Target, a glutathione transferase from Suillus: MKSIGATPIGRKDRQGADVYTIPVLSDPNTGAIITDTLEIASYLEKTYPEKPIFPNNSEPFIRELNSTFASLLLPAIKPLFARTAEILSPVSGKFFTEARSVYVPLPWGVEHDEDWDPLEKMYNTVYEWYQKTEGKWIMGDAFSYADITVASSLLWYKRVVKEDEWARISSWNGGKWVQLLADVEQECNLA

Starting binder, a nanobody (VHH): EVQLLESGGGEVQPGGSLRLSCAASGFTVSDHIMSWYRQAPGKQREWVSTILDETFLFYAESVKGRFTISRDNAKNTLYLQMSSLRAEDTAVYYCAKPGAGFGYPDDGDDNYFYWGQGTLVTVKP

In silico complex, binder last:
Amino acid sequence: MKSIGATPIGRKDRQGADVYTIPVLSDPNTGAIITDTLEIASYLEKTYPEKPIFPNNSEPFIRELNSTFASLLLPAIKPLFARTAEILSPVSGKFFTEARSVYVPLPWGVEHDEDWDPLEKMYNTVYEWYQKTEGKWIMGDAFSYADITVASSLLWYKRVVKEDEWARISSWNGGKWVQLLADVEQECNLA
Amino acid sequence: EVQLLESGGGEVQPGGSLRLSCAASGFTVSDHIMSWYRQAPGKQREWVSTILDETFLFYAESVKGRFTISRDNAKNTLYLQMSSLRAEDTAVYYCAKPGAGFGYPDDGDDNYFYWGQGTLVTVKP
């Protein structure tokens, strides 16, 4: 990436930079992901009120769905935590590992193919949710906060895993996850 | 053509039970996310329950433990079993299916769902 721009385009954004870039890199735990995606959701609702992210008064449902997604992701998150710790500075990596190992016990396996099986199963489950709709979004034609939450988890992996590991994730479910990231980036003008 | 027909509403005493049905045609209920919503007089339509599949069932906090969503694939029908009914459950109940929509999301006509015409549930005071 050659530049980091303002929301919705460009290099600098007085309001959007935190929403689009920082949640993936600054605090990657499951609770922080949900919290960071809520900040993205709040920004989008305030900035683009004509494009709602809780269609048909669905906010209570989408919050329950996102909580379920977090519960599915947490048992599968070890490769993500391992790779996140590796890309941080030594001080930040130690702090991250100490904070997260309280609820996701070490060791965090990432070297063997079977270490990725729990993550593949989690995304297979989410893929089945998408297969129960006639549109590209989990709510059908309606973009929502649920899609932001799934995409945020994928962005976190994309930023921290090795190139061949991202290629592995990209191959799952007929390439759905690469397509979803592209679709969300277009919808939110994150390009 | 997608059609949704709710039935099973009526008057009931507090603490009573009702089962709502939503007969679907034009699609297979088990292949889709299906939801129940309700609208009390003078209020916005609110979410009640959603089924993704038999493993993933979701309920609004106000109905948890009292309502059960289910479906019968042979009859292509969605159900809402309601028990321990309260006066605040009085509303028109709608089943809903996500759809392709008829326009852009910002069209303002709520094309994101197909809706039935609703069935009235009245819980006597």
């Amino acid at each position: 990436m050659k530049s980091i721009g303002a929301t919705p385009i460009g290099r600098k954004d007085r309001q959007g930079a935190d929403v689009y870039t920082i949640p993936v890199l600054s605090d990657p735990n499951t609770g922080a992901i949900i919290t960071d995606t809520l900040e993205i959701a709040s920004y989008l609702e305030k900035t683009y009120p004509e494009k709602p992210i809780f269609p048909n008064n669905s906010e209570p449902f989408i919050r329950e769905l996102n909580s379920t997604f977090a519960s599915l992701l947490l048992p599968a998150i070890k490769p993500l935590f391992a790779r996140t710790a590796e890309i941080l500075s030594p001080v930040s990596g130690k702090f991250f590992t100490e904070a997260r190992s309280v609820y996701v016990p070490l060791p965090w396996g990432v070297e063997h193919d079977e270490d990725w099986d729990p993550l593949e199963k989690m995304y297979n489950t989410v893929y089945e949710w998408y297969q129960k709709t006639e549109g590209k979004w989990i709510m059908g034609d309606a973009f929502s906060y649920a899609d932001i939450t799934v995409a945020s988890s994928l962005l976190w992996y994309k930023r921290v895993v090795k190139e061949d590991e991202w290629a592995r994730i990209s191959s799952w479910n007929g390439g759905k996850w690469v397509q979803l990231l592209a679709d969300v980036e277009q919808e939110c003008n994150l390009a | 053509e997608v059609q949704l027909l709710e039935s099973g509403g009526g008057e009931v005493q507090p603490g009573g039970s009702l089962r709502l049905s939503c007969a679907a045609s034009g699609f297979t209920v088990s292949d889709h996310i299906m939801s129940w919503y309700r609208q009390a007089p003078g209020k916005q339509r609110e979410w009640v329950s959603t089924i993704l599949d038999e493993t993933f069932l979701f309920y609004a906090e106000s109905v948890k433990g009292r309502f059960t969503i289910s479906r019968d694939n042979a009859k292509n029908t969605l159900y809402l079993q309601m028990s321990s009914l309260r006066a605040e459950d009085t509303a028109v109940y709608y089943c809903a299916k996500p759809g392709a929509g008829f326009g852009y999301p910002d069209d303002g006509d709520d094309n994101y769902f197909y809706w039935g015409q609703g069935t009235l549930v009245t819980v006597k005071p």

The site combined two helical stretches of the target, Ser58 to Leu72 and Thr125 to Thr133, with loops at Pro55 to Asn57 and Glu134 to Ala142. The nanobody met the helices mainly through CDR2 and its framework, and the loops mainly through CDR3, while CDR1 lay near target Lys132 and Glu134. Numbering is sequential along each chain and follows no antibody scheme.

Every structure and binding outcome here was predicted by computation, and none was measured. Each variant was built on the running best and compared with it.

## Variant 1: F113D

Binder Phe113, in CDR3, rested against target Asn56 and Met139. F113D was predicted to strongly disfavor complex formation and was dropped. The variant could not be placed reliably on the target. Replacing an aromatic ring with a short, charged side chain probably removed important packing.

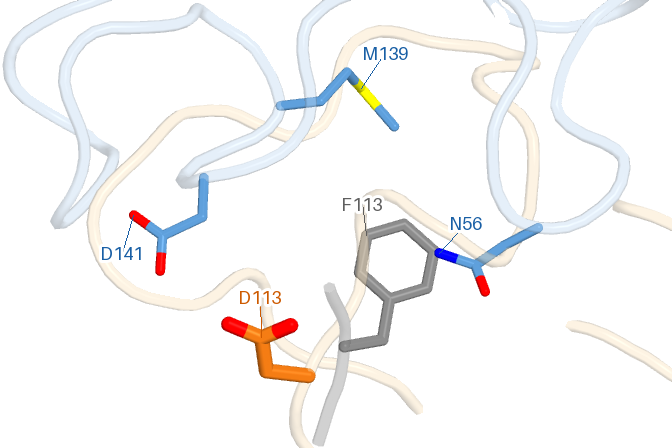
F113D laid onto the earlier pose, with the old side chain gray, the new one orange, and target Asn56, Met139 and Asp141 blue. Here and below, any dashes link polar atoms that lie close in one sampled model; only those that persist from model to model count as bonds in the text.

## Variant 2: G99R

Binder Gly99, in CDR3, only grazed target Glu134, Gly140 and Asp141. With G99R, predicted binding went up sharply, and this became the running best. Arg99 formed a backbone-to-backbone hydrogen bond with target Asp141. Binder Phe102 gained a backbone hydrogen bond to the same residue, while binder Ile33 and Ala100 settled against target Thr133 and Glu134, respectively. Replacing a flexible glycine may have steadied the loop, and a positive charge plausibly suited these acidic neighbors.

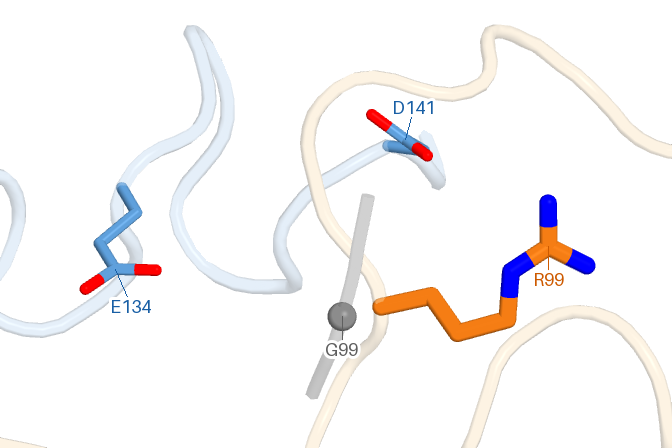
G99R with target Glu134 and Asp141.

## Variant 3: L52I and F102R

Binder Leu52, in CDR2, lay against target Trp129, and Phe102, in CDR3, had its backbone hydrogen bond to target Asp141. Together, L52I and F102R made modelled binding stronger, and both were carried forward. The new residues kept those contacts, while binder Ile33 lost its packing against target Thr133. The contacts did not explain the gain, although another positive charge near Asp141 may have helped.

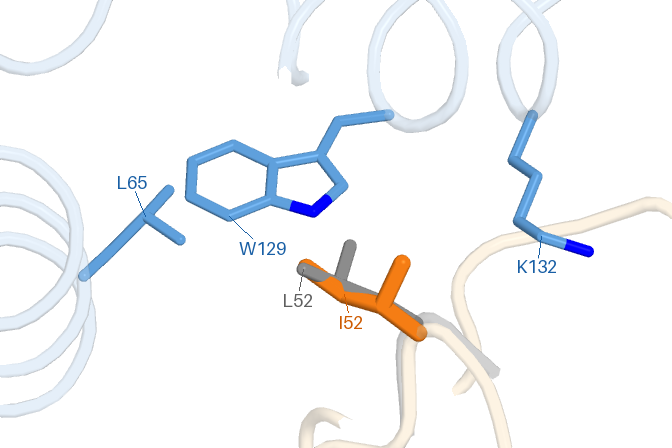
L52I with target Leu65, Trp129 and Lys132.

## Variant 4: H32Y

Binder His32, in CDR1, hydrogen-bonded to target Glu134. H32Y undermined the predicted interaction and was discarded. Tyr32 kept the bond and packed against target Thr133 and Glu134. Elsewhere, binder Pro98 lost contact with target Met139, and binder Asp53 no longer sat near the like charge of target Glu128. These mixed changes offered no clear cause.

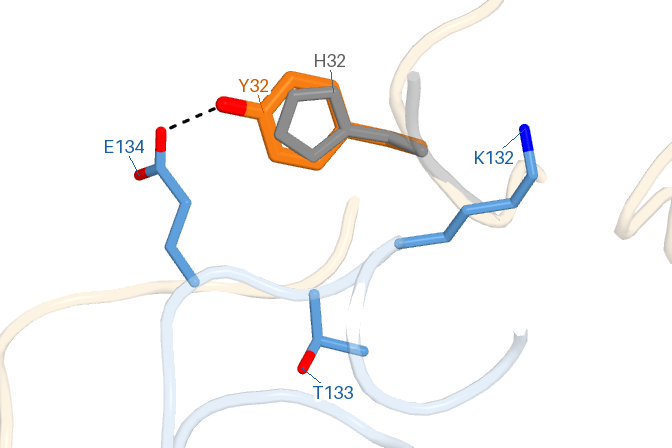
H32Y with target Lys132, Thr133 and Glu134.

## Variant 5: Y112N

Binder Tyr112, in CDR3, touched target Pro55 and Ala142 and made a backbone hydrogen bond to Asn56. The Y112N variant showed essentially unchanged predicted binding and was not kept. Asn112 retained only the Ala142 contact, while binder Ile33 regained target Thr133. Either the ring contributed little or the regained contact offset its loss.

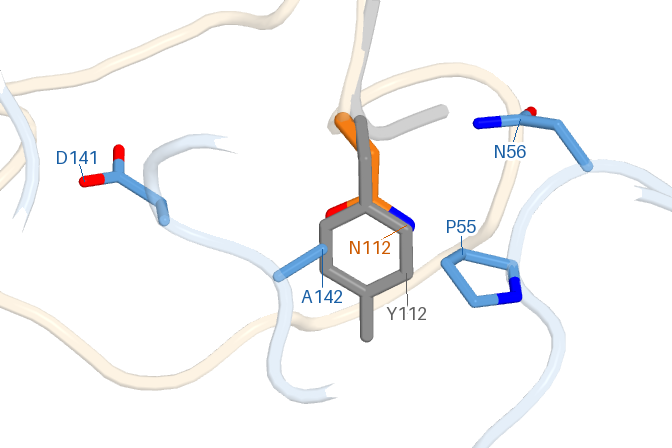
Y112N with target Pro55, Asn56, Asp141 and Ala142.

## Variant 6: F56I

Binder Phe56, in CDR2, bridged both helical stretches, touching target Thr68, Leu72, Thr125 and Trp129. The computed binding outlook for F56I was strongly negative, so phenylalanine stayed. Ile56 reached only Trp129. Hydrophobicity alone appeared insufficient, probably because the smaller, branched side chain could not span the patch that the ring had covered.

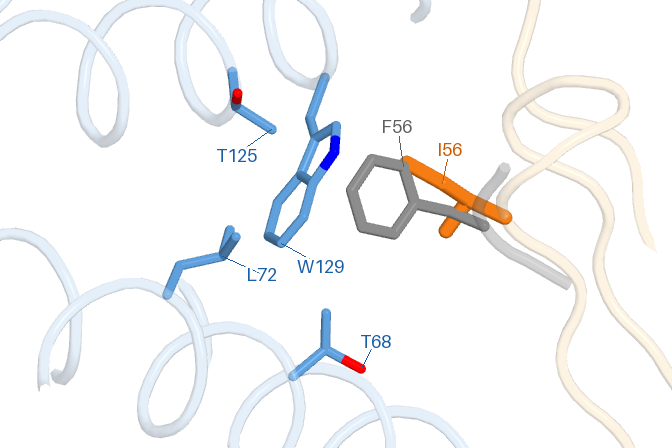
F56I with target Thr68, Leu72, Thr125 and Trp129.

## Variant 7: R99N

Binder Arg99 shared a backbone-to-backbone hydrogen bond with target Asp141. R99N was predicted to disfavor complex formation and was rejected. Asn99 lost the bond and merely brushed target Met139, Gly140 and Asp141. Since neither glycine nor asparagine supported this bond, arginine's length or charge probably helped position the backbone.

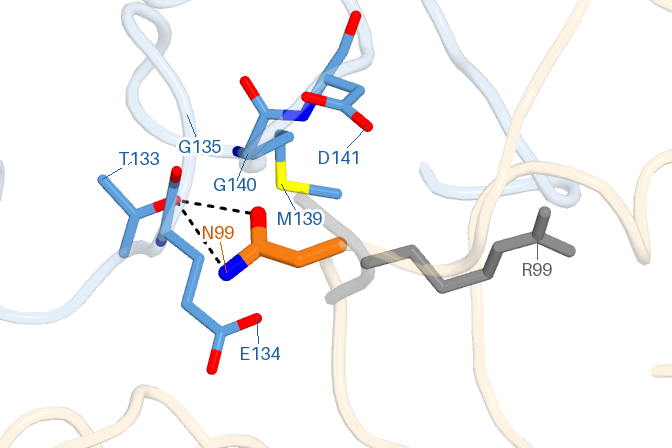
R99N with target Thr133, Glu134, Gly135, Met139, Gly140 and Asp141.

## Variant 8: I33M and N111G

Binder Ile33, in CDR1, made a backbone-to-backbone hydrogen bond with target Lys132, and Asn111, in CDR3, lightly touched target Asn56. With I33M and N111G applied, predicted binding stayed about flat, and the running best stood. Met33 kept the bond and reached target Phe61, while Gly111 had no lasting contact. Binder Arg102 lost its bond to target Asp141, and binder Tyr112 came away from target Pro55. Gains and losses may have cancelled.

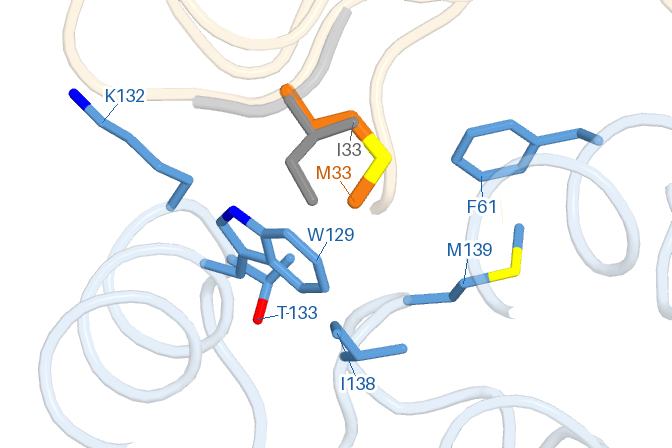
I33M with target Phe61, Trp129, Lys132, Thr133, Ile138 and Met139.

## Variant 9: Y104H

Binder Tyr104, in CDR3, made only glancing contact with target Asp141 and Glu187. Y104H made no appreciable difference to modelled binding and was left behind. His104 had no stable partner on the target, suggesting that this position was peripheral.

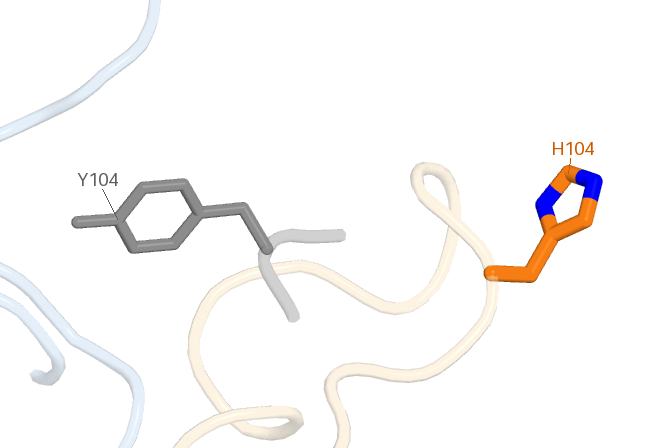
Y104H, with the old binder laid onto the new pose and no target residue near enough to draw.

## Variant 10: R102F and Y104F

Binder Arg102 had a backbone hydrogen bond to target Asp141, while Tyr104 skimmed target Asp141 and Glu187. R102F and Y104F together undermined the predicted interaction, and neither was kept. Phe102 scarcely met Asp141, and Phe104 held no persistent contact. Because position 104 had tolerated histidine, losing the arginine near an acidic residue was the likelier cause, though neither mutation was tested alone.

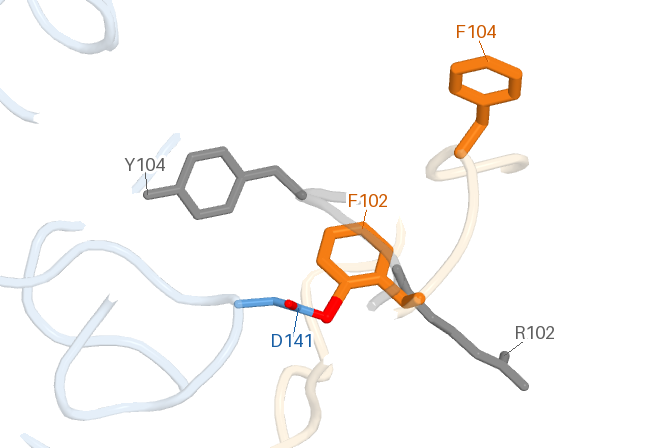
R102F and Y104F with target Asp141, the old binder laid onto the new pose.

## Variant 11: I33M

Binder Ile33, bonded through its backbone to target Lys132, was now mutated alone. The I33M variant showed better predicted binding and became the running best. Met33 preserved the bond and packed against target Phe61 and Thr133, although binder Pro98 lost contact with target Met139. The longer, flexible side chain probably filled space that isoleucine could not. By comparison, N111G appeared to have masked this benefit in variant 8.

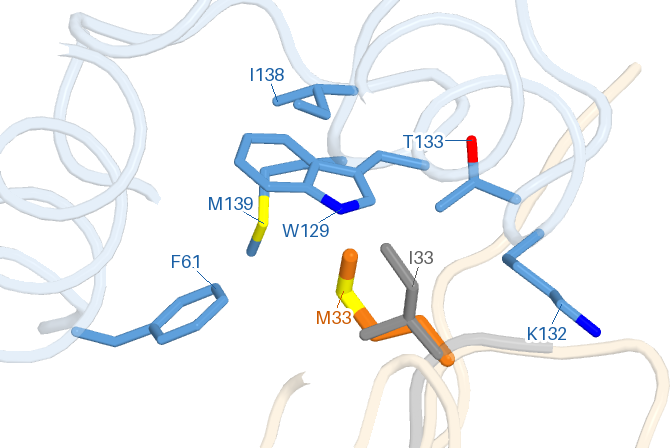
I33M with target Phe61, Trp129, Lys132, Thr133, Ile138 and Met139.

## Variant 12: S30Y

Binder Ser30, in CDR1, made a backbone hydrogen bond to target Lys132. The computed binding outlook for S30Y was neutral, and serine stayed. Tyr30 made the same bond and added nothing, consistent with a contact that depended little on the side chain.

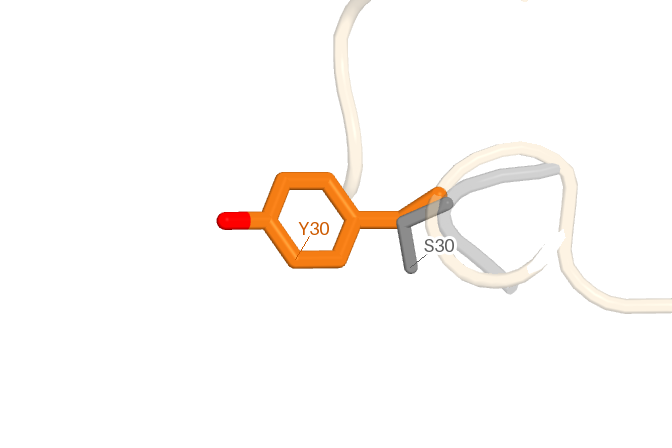
S30Y, with no target residue near enough to draw.

## Variant 13: G101H

Binder Gly101, in CDR3, formed a backbone hydrogen bond to target Asp141. G101H was predicted to disfavor complex formation and was dropped. His101 kept the bond and also pressed against Asp141. Binder Asp110 gained a backbone hydrogen bond to target Asn56, but binder Met33 lost target Thr133. The added bulk may have shifted the binder enough to outweigh the new contacts.

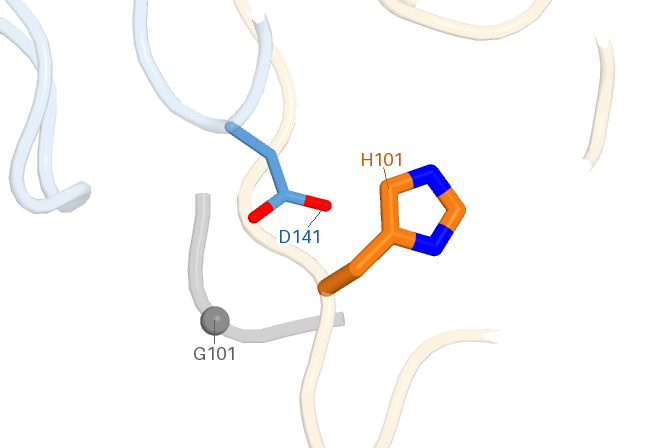
G101H with target Asp141.

## Variant 14: D53S and G101S

Binder Asp53, in CDR2, grazed target Lys132, and Gly101 had its backbone bond to target Asp141. With D53S and G101S, expected binding stayed roughly level, and neither was adopted. Ser53 made no consistent contact, while Ser101 preserved the bond. Position 101 seemed to accept a small side chain, although opposing effects of the two mutations could not be excluded.

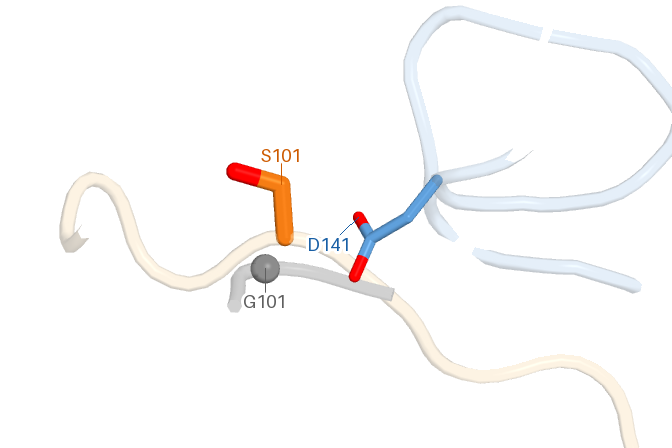
G101S with target Asp141.

## Variant 15: A100Y and G108D

In the binder's CDR3, Ala100 rested on target Glu134, while Gly108 had no regular target contact. A100Y with G108D made predicted binding weaker, and both were discarded. Tyr100 spread over target Thr133, Glu134 and Gly140, and Asp108 remained unengaged. The contacts did not explain the loss. Crowding at position 100, or altered charge or flexibility at 108, could have been responsible.

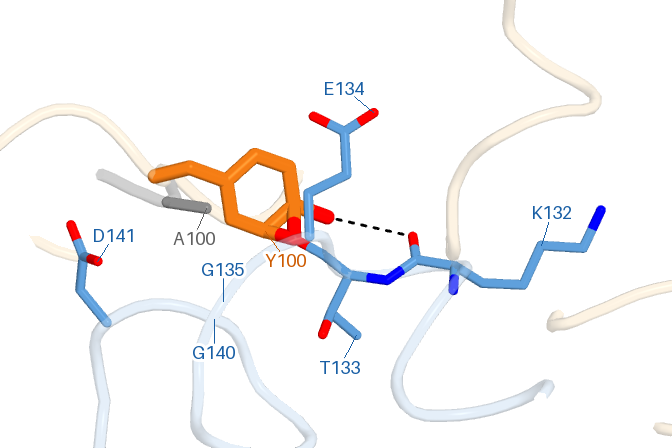
A100Y with target Lys132, Thr133, Glu134, Gly135, Gly140 and Asp141.

## The overall best design

The best design carried I33M, L52I, G99R and F102R. It had a confidently modelled interface and was predicted to bind far better than the starting nanobody.

Final sequence: EVQLLESGGGEVQPGGSLRLSCAASGFTVSDHMMSWYRQAPGKQREWVSTIIDETFLFYAESVKGRFTISRDNAKNTLYLQMSSLRAEDTAVYYCAKPRAGRGYPDDGDDNYFYWGQGTLVTVKP

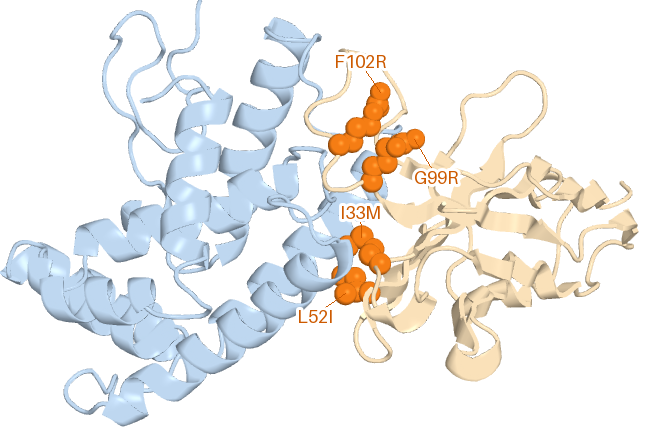
The final complex, with the target pale blue, the binder pale orange and the side chains that differ from the start as orange spheres.

The predictions favored aromatic rings at two binder positions: Phe56 across the target helices, and Phe113 against target Asn56 and Met139. They also favored a long, flexible hydrophobic side chain, Met33, reaching target Phe61. Binder Trp47 and Phe58 packed around Phe61 too, but were never varied, and both leucine and isoleucine at position 52 met target Trp129.

Beside the acidic target loop bearing Glu134 and Asp141, the predictions favored a CDR3 held by backbone hydrogen bonds, with arginine at 99 and probably 102, and small residues at 101 and perhaps 100. Binder positions 30, 104 and 112 tolerated the single mutations tried. The changes to avoid were shrinking either anchoring phenylalanine, giving up Arg99, enlarging His32 to tyrosine, placing a bulky residue at 101, and probably putting glycine at 111. Additional contacts alone did not ensure better predicted binding.